Reshaping a Minibinder for 4-Oxalocrotonate Tautomerase

A tyrosine in a loop near the start of the chain is the landmark of this site on 4-oxalocrotonate tautomerase from Labilithrix luteola. The site also takes in several arginines, a lysine and the hydrophobic end of the chain. The binder is a helical miniprotein of 69 residues. All structures here are computed, as is every judgment of whether a swap strengthens, weakens or preserves binding; nothing is measured.

Target sequence: MFCTSARSYVFRMPLVRISLGIPKSPEVIQAISDGIHRALVDAFGIPEDDRFQVVCPNESLVYDRGYLGIERSEDVIFVQVTLVRGRAVEKKRTFYRLVVENLSRSPGLRKQDIVISLVENDRADWSVGNGEAQLLI

Starting binder sequence: SPLLSDAEFQRKARRARRLVRADPEADTPYAMGTVALQMLERDPELAGFDADDLAQIANEIVHYLLENQ

This is the structural model for those sequences.
């Protein structure tokens, strides 16, 4: 959902790192970026304009192709989201499902190739500029 | 806020206003948002809300304070 009305004055800034081992076209990268952001908005209710992503297009990925009986291909991606703790487990489950649904639709990734981890921290662990801890003031 | 009744919301907004007024560093809407969120996170009446719900309520409080100065 795209909202054009109210500005958010409450910082929540999930920071996303997207690791790709095989070069992808700009269109595929954009679709991955969009799908993950949409999932953050829909599952966690972050403001639409809180998009902070590092796309790493040429990583040397090392992984167990069959870990837990899930067969991964050369097209595996790793999605790491750093965010302030406090979200319900059911919202996290929704987030994982929505990422897979969105990326399976566009750009067409296999669900087995999407590895997601959340790294939760505290408000004190963020400085978004000026050498200040904006979440503490 | 659809997460709180009007009476509950007004009580939280009044408390947030007092905290903002008492804090010389709460001089921007973003700083007010931080004050409001921290207040809500420490409120035992709101222990059933997750971080996203509290952030929504905090943002609504800031908009309310800016509109009802």

In the starting model, the binder's second and third helices gather around the target's Tyr9. The second helix also reaches the target's Arg123 and its tail, Leu135 to Ile137, while the start of the third faces a basic patch formed by Arg12, Arg87 and Lys91. Each mutant is built on the best design so far, called the current lead, and compared with it. Swaps always refer to binder positions.

It seems that T34I, when placed in the starting design, is inconsequential for predicted binding. The binder's Thr34, in the second helix, rests against the target's Leu135, Leu136 and Ile137. Isoleucine keeps the branched shape of threonine without the hydroxyl, a reasonable match for such greasy neighbors, but it meets the same residues. Small gains elsewhere bring no clear advantage, and the swap is not kept.

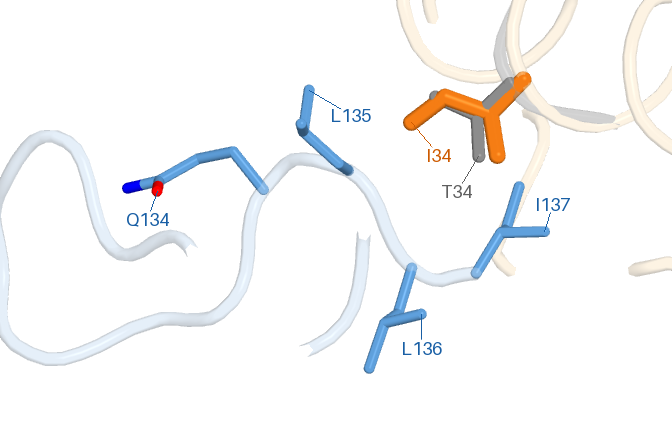
T34I beside the target's Gln134 to Ile137, with the old side chain in gray, the new one in orange and target residues in blue. Throughout, dashed lines are the polar contacts of just the one model drawn; some don't hold up in repeat predictions, and the text doesn't count them.

The T34L mutant is predicted to bind the target about as well as the current lead. Leucine stays against the target's Leu135 and Ile137 but loses Leu136, and the binder's Asp50 gains a hydrogen bond to the backbone of the target's Ala88. Position 34 appears tolerant of either aliphatic side chain, and the lead is unchanged.

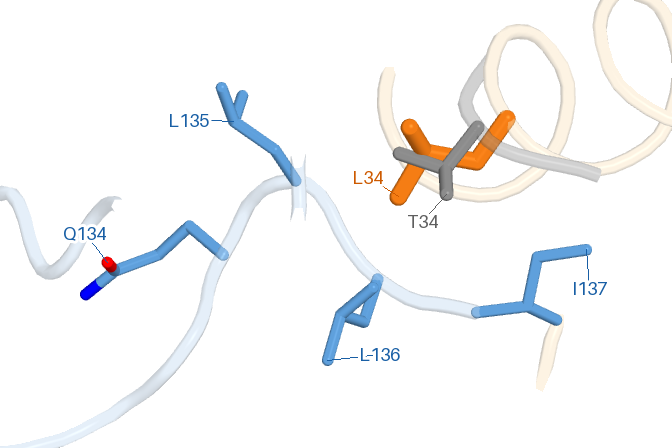
T34L with the target's Gln134, Leu135, Leu136 and Ile137.

In terms of predicted binding, N59F makes the binder inferior to the current lead. The binder's Asn59, in the third helix, lies against the target's Ser8 and hydrogen bonds to the backbone of Tyr9. Phenylalanine is larger and cannot form that bond, either of which could explain the setback. The mutant cannot be placed reliably on the target, so its contacts are unknown.

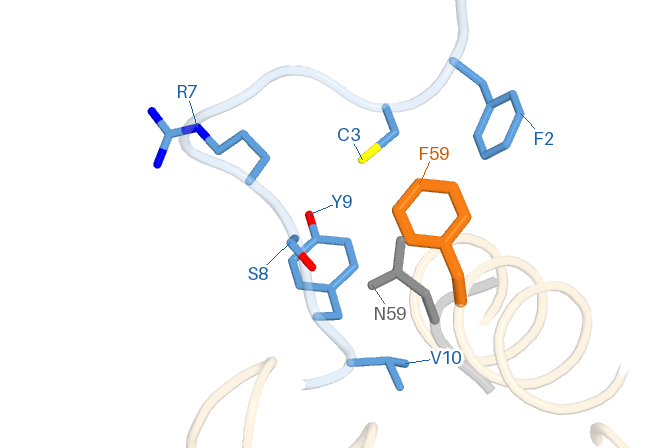
N59F with the target's Arg7, Ser8, Tyr9 and Val10.

Taken together, E25Q, E41H, D50V and V62A seem unfavorable to binding in the prediction. In the lead, the loop residue Glu25 only grazes the target's Ile137, Glu41 forms a salt bridge with Arg123, Asp50 forms one with Lys91, and Val62 leans on Tyr9. The mutant strips acidic groups from a basic site and shrinks a side chain beside the tyrosine. No dependable complex emerges, and the loss cannot be assigned to any one swap.

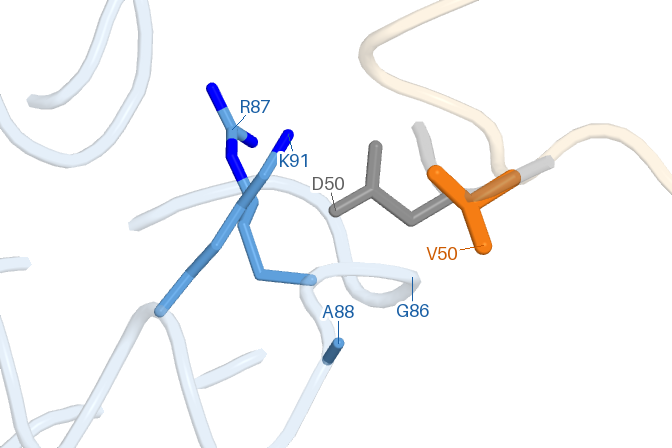
D50V with the target's Gly86, Arg87, Ala88 and Lys91.

The D52W mutant is expected to bind the target worse. The binder's Asp52, near the start of the third helix, pairs its charge with the target's Arg12, Arg87 and Lys91 and also touches Phe44. Tryptophan might suit a phenylalanine neighbor, but it puts a bulky neutral ring where positive charges converge. Its placement is uncertain, and the likely inference is that this spot needs a compact anion.

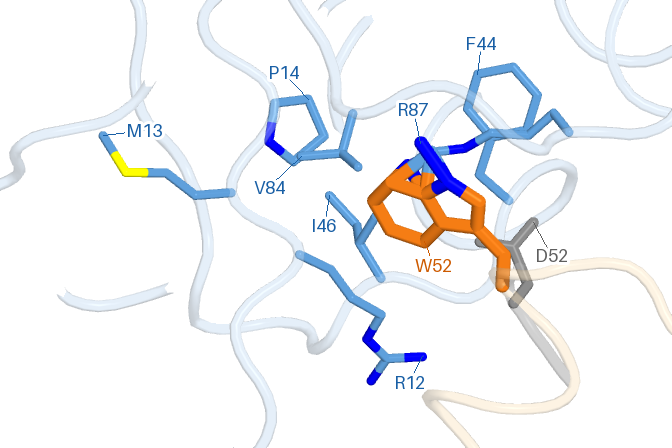
D52W with target residues including Arg12, Phe44 and Arg87.

P29S presumably leaves the binder inferior to the current lead in modelled binding. The binder's Pro29, early in the second helix, sits against the target's Tyr9. Proline rings often stack well on aromatic side chains, and they also stiffen the backbone. Serine offers neither property, which may be why the model finds no convincing arrangement for this mutant.

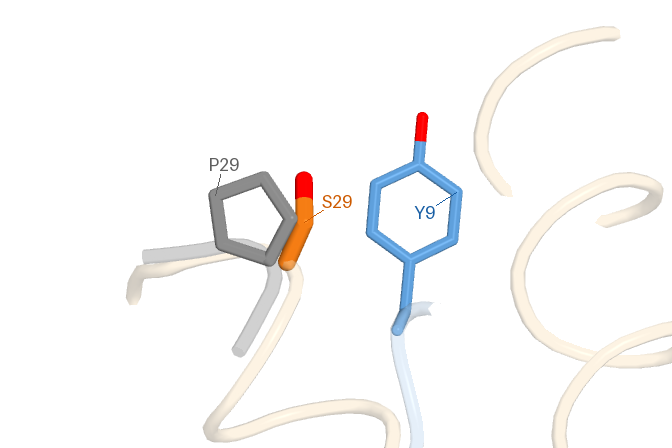
P29S with the target's Tyr9.

It seems that N59H, too, is unfavorable to predicted binding. Unlike phenylalanine, histidine can form hydrogen bonds, yet this mutant also lacks a trustworthy bound structure. Polarity alone is evidently not enough at position 59. The size and geometry of asparagine probably let it reach the backbone of the target's Tyr9 in a way that neither ring can.

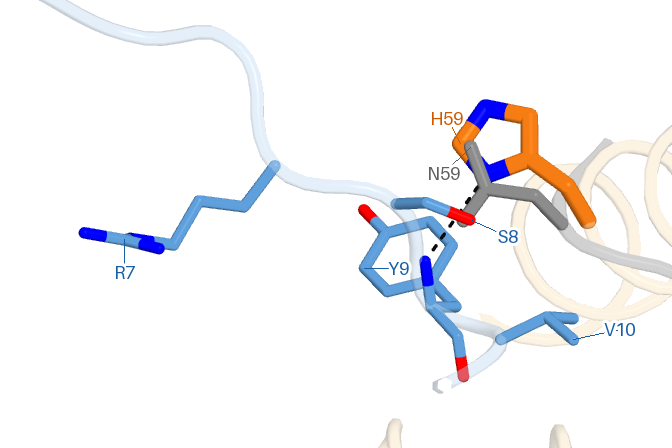
N59H with the target's loop from Arg7 to Val10.

The mutant combining D23N, Y30E, Q38K and A51V is predicted to bind the target far better, and it becomes the current lead. In the second helix, Gln38 lay against the target's Arg123, whereas Lys38 hydrogen bonds to the backbone of Ile137. That residue ends the target chain, a natural place for a positively charged amine. At the start of the third helix, Val51 keeps the backbone hydrogen bond that alanine made with the target's Gly86 and extends its contact to Arg87.

The other swaps change less. Glu30 touches the target's Tyr9 as Tyr30 did, and the loop residue Asn23 just brushes Ile137, where Asp23 had no steady partner. The binder's Glu25 also settles against Ile137, while Thr34 loses touch with Leu136. All four swaps are carried forward, and none can claim the gain alone.

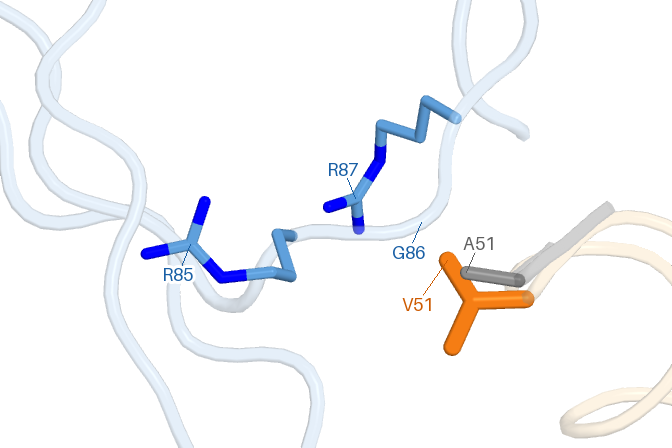
A51V with the target's Arg85, Gly86 and Arg87.

In terms of predicted binding, T34I now makes the binder superior to the current lead, and it is kept. Threonine touched the target's Leu135 and Ile137, and isoleucine adds Gln134. Nearby, the binder's Lys38 gains a hydrogen bond to the backbone of Leu136 and a contact with Arg123. The binder's Ala58 meets the target's Val10, although Glu30 and Leu37 lose contacts. The same swap was neutral in the starting design, so its value depends on its surroundings. Perhaps isoleucine helps seat the target's tail where Lys38 can hold it.

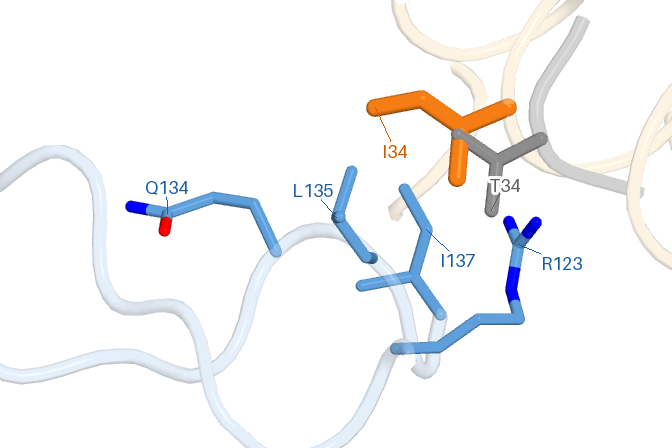
T34I with the target's Arg123, Gln134, Leu135 and Ile137.

When placed in the current lead, I34R, V51D, A55V and H63E seem highly unfavorable to predicted binding. Charges replace the binder's Ile34, against the hydrophobic tail, and Val51, against the target's Gly86 and Arg87. In the third helix, Ala55 grows beside the target's Arg12, and His63, which hydrogen bonds to the backbone of Arg7 and touches Tyr9, becomes an acid. The resulting complex is too uncertain to show which change does the harm.

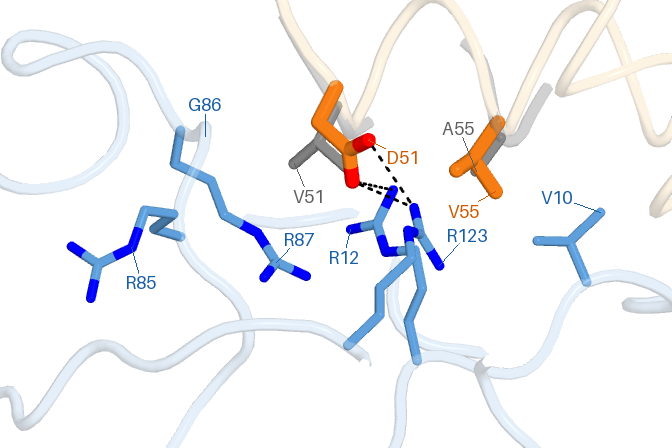
V51D and A55V with target residues including Arg12, Gly86 and Arg87.

The mutant carrying E25R, E41D, V51A and D52R is expected to bind the target far worse. The most obvious suspect is D52R, which puts a positive charge where aspartate paired with the target's Arg12, Arg87 and Lys91. However, the mutant also shortens the acid facing Arg123, reverses the charge beside Ile137 and trims the valine next to Arg87. Without a credible bound model, repulsion remains only a plausible explanation.

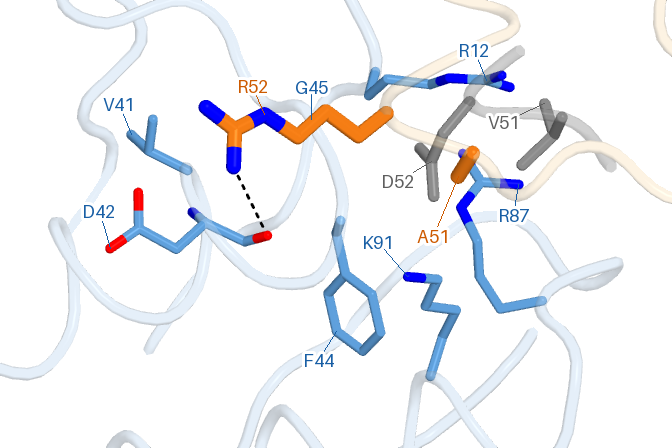
D52R and V51A with target residues including Arg12, Phe44, Arg87 and Lys91.

K38L presumably makes the binder far inferior to the current lead in computed binding. Leucine preserves the contact with the target's Arg123 but cannot replace the hydrogen bonds from lysine to the backbone of Leu136 and Ile137. This single swap shows how much the lead depends on Lys38. Although the side chains of the target's tail are hydrophobic, its backbone appears to need a polar partner.

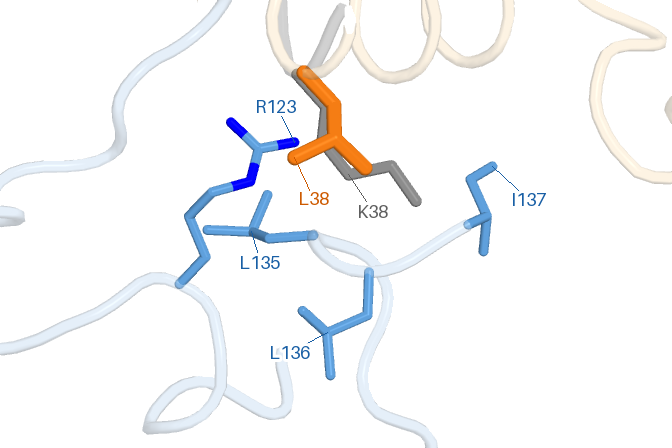
K38L with the target's Arg123, Leu135, Leu136 and Ile137.

It seems that D50N is unfavorable to binding as modelled. The binder's Asp50, in the loop before the third helix, forms a salt bridge with the target's Lys91. Asparagine has nearly the same shape but no charge, and it makes no lasting contact. Next door, Val51 loses its backbone hydrogen bond to the target's Gly86, and Asp52 no longer rests against Arg87. The salt bridge may therefore help position this whole stretch of the binder.

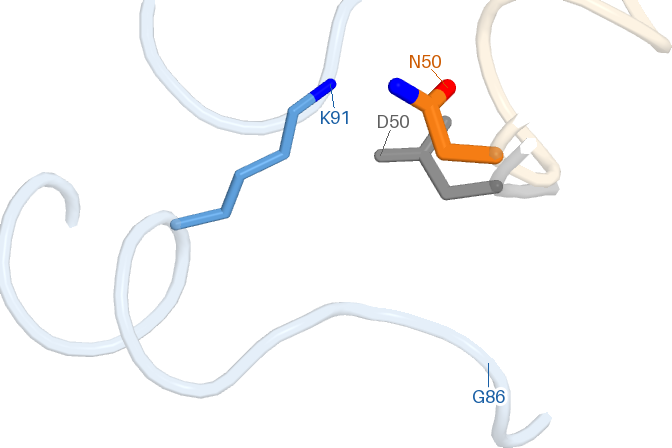
D50N with the target's Gly86 and Lys91.

The mutant with E25K, K38R, D50E and A55S is predicted to bind the target far worse. Much is preserved: Lys25 still touches the target's Ile137, Glu50 still pairs with Lys91, and Ser55 still meets Arg12. Arg38, however, bonds to the backbone of Leu136 alone, giving up Ile137 and Arg123, and Val51 loses its bond to Gly86. These losses may contribute, though no swap is isolated. Mostly conservative substitutions can still add up to a large predicted penalty.

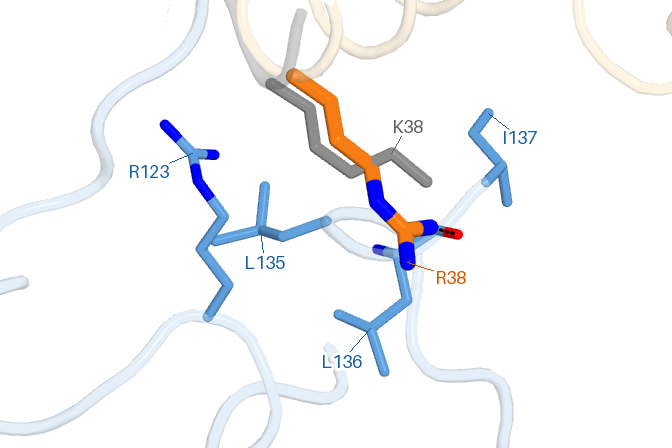
K38R with the target's Arg123 and its tail from Leu135 to Ile137.

In terms of predicted binding, E41M makes the binder superior to the current lead, and it is carried forward. Glu41, in the second helix, formed a salt bridge with the target's Arg123, and methionine instead lies against that same residue. The contacts alone do not explain the gain. One possibility is that a flexible nonpolar side chain covers the arginine's hydrocarbon stem without the cost of stripping water from a carboxylate.

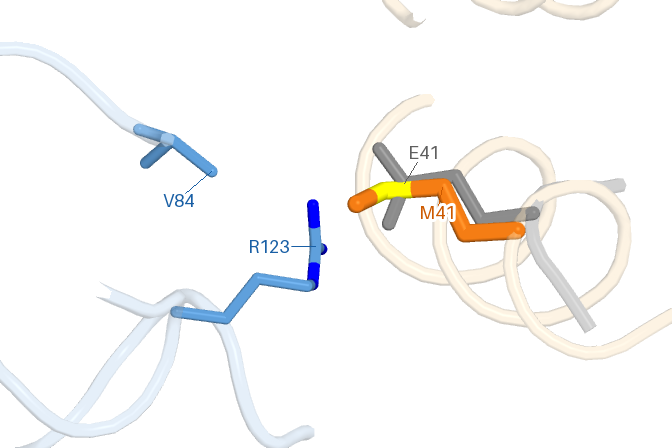
E41M with the target's Val84 and Arg123.

Together, E30Y, I34R, V51F and N59D seem very unfavorable to predicted binding. The binder shifts on the target. Tyr30 touches the target's Tyr9 but lacks the salt bridge with Arg7 that Glu30 makes in this lead. Arg34 retains only Ile137 among the tail residues, and Phe51 leaves Gly86 and Arg87 for Arg123 and Leu135. Asp59 gains a salt bridge with Arg12 and keeps the hydrogen bond to the backbone of Tyr9, but loses the one to Arg7. The new contacts apparently fail to make up for those lost.

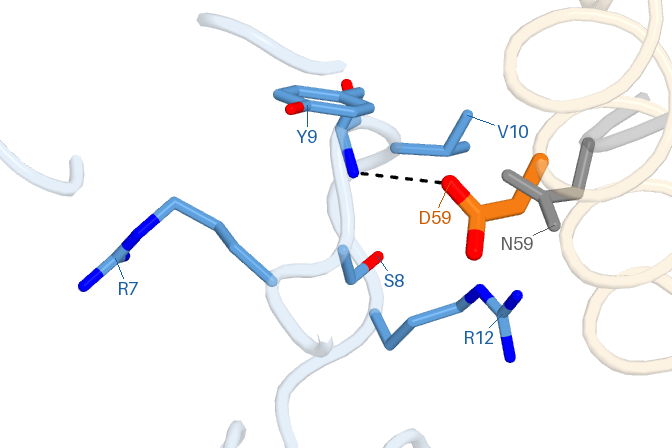
N59D with the target's Arg7 to Val10 and Arg12.

The mutant bearing P29I, G33V, K38H and V51Q is expected to bind the target far worse. It removes the proline beside the target's Tyr9 and the lysine that holds the tail, both already sensitive to single swaps. It also adds bulk at Gly33 in the second helix, which only skims the target's Val10, and puts a polar side chain beside Gly86 and Arg87. The model cannot settle on a complex, and the separate effects remain unresolved.

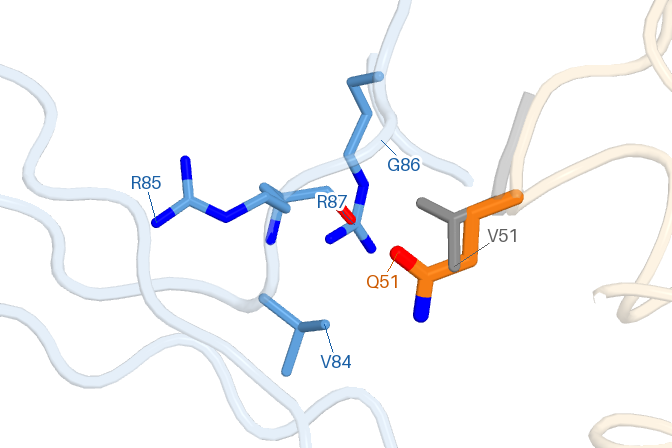
V51Q with the target's Val84, Arg85, Gly86 and Arg87.

The best design overall carries D23N, Y30E, T34I, Q38K, E41M and A51V. Its interface is modelled with confidence, and it is predicted to bind far better than the starting design.

Final binder sequence: SPLLSDAEFQRKARRARRLVRANPEADTPEAMGIVALKMLMRDPELAGFDVDDLAQIANEIVHYLLENQ

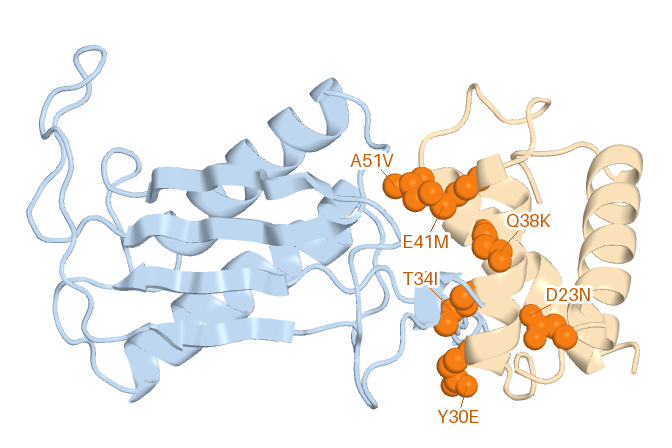
The final complex, with the target in pale blue, the binder in pale orange and the side chains that differ from the start as orange spheres.

The predictions favor a binder that holds three parts of this target. Around the target's Tyr9, they favor proline at binder position 29 and a compact asparagine at 59 to bond with the loop's backbone. Glu30, Val62, His63 and Leu66 complete that surface in the model, though none is tested alone. At the basic patch, they favor aspartate at 50 for Lys91 and at 52 for Arg12, Arg87 and Lys91. The valine between them lies against Gly86 and Arg87, but its own contribution is not isolated.

At the target's tail, the predictions favor lysine at binder position 38 to bond with the backbone, isoleucine at 34 against the hydrophobic side chains, and methionine at 41 against the neighboring Arg123. They disfavor rings at 59, serine at 29, the loss of either aspartate's charge and a nonpolar replacement for Lys38. Charge pairing should be judged position by position, since the modelled salt bridge to Lys91 seems valuable while the one to Arg123 is better traded for a nonpolar contact.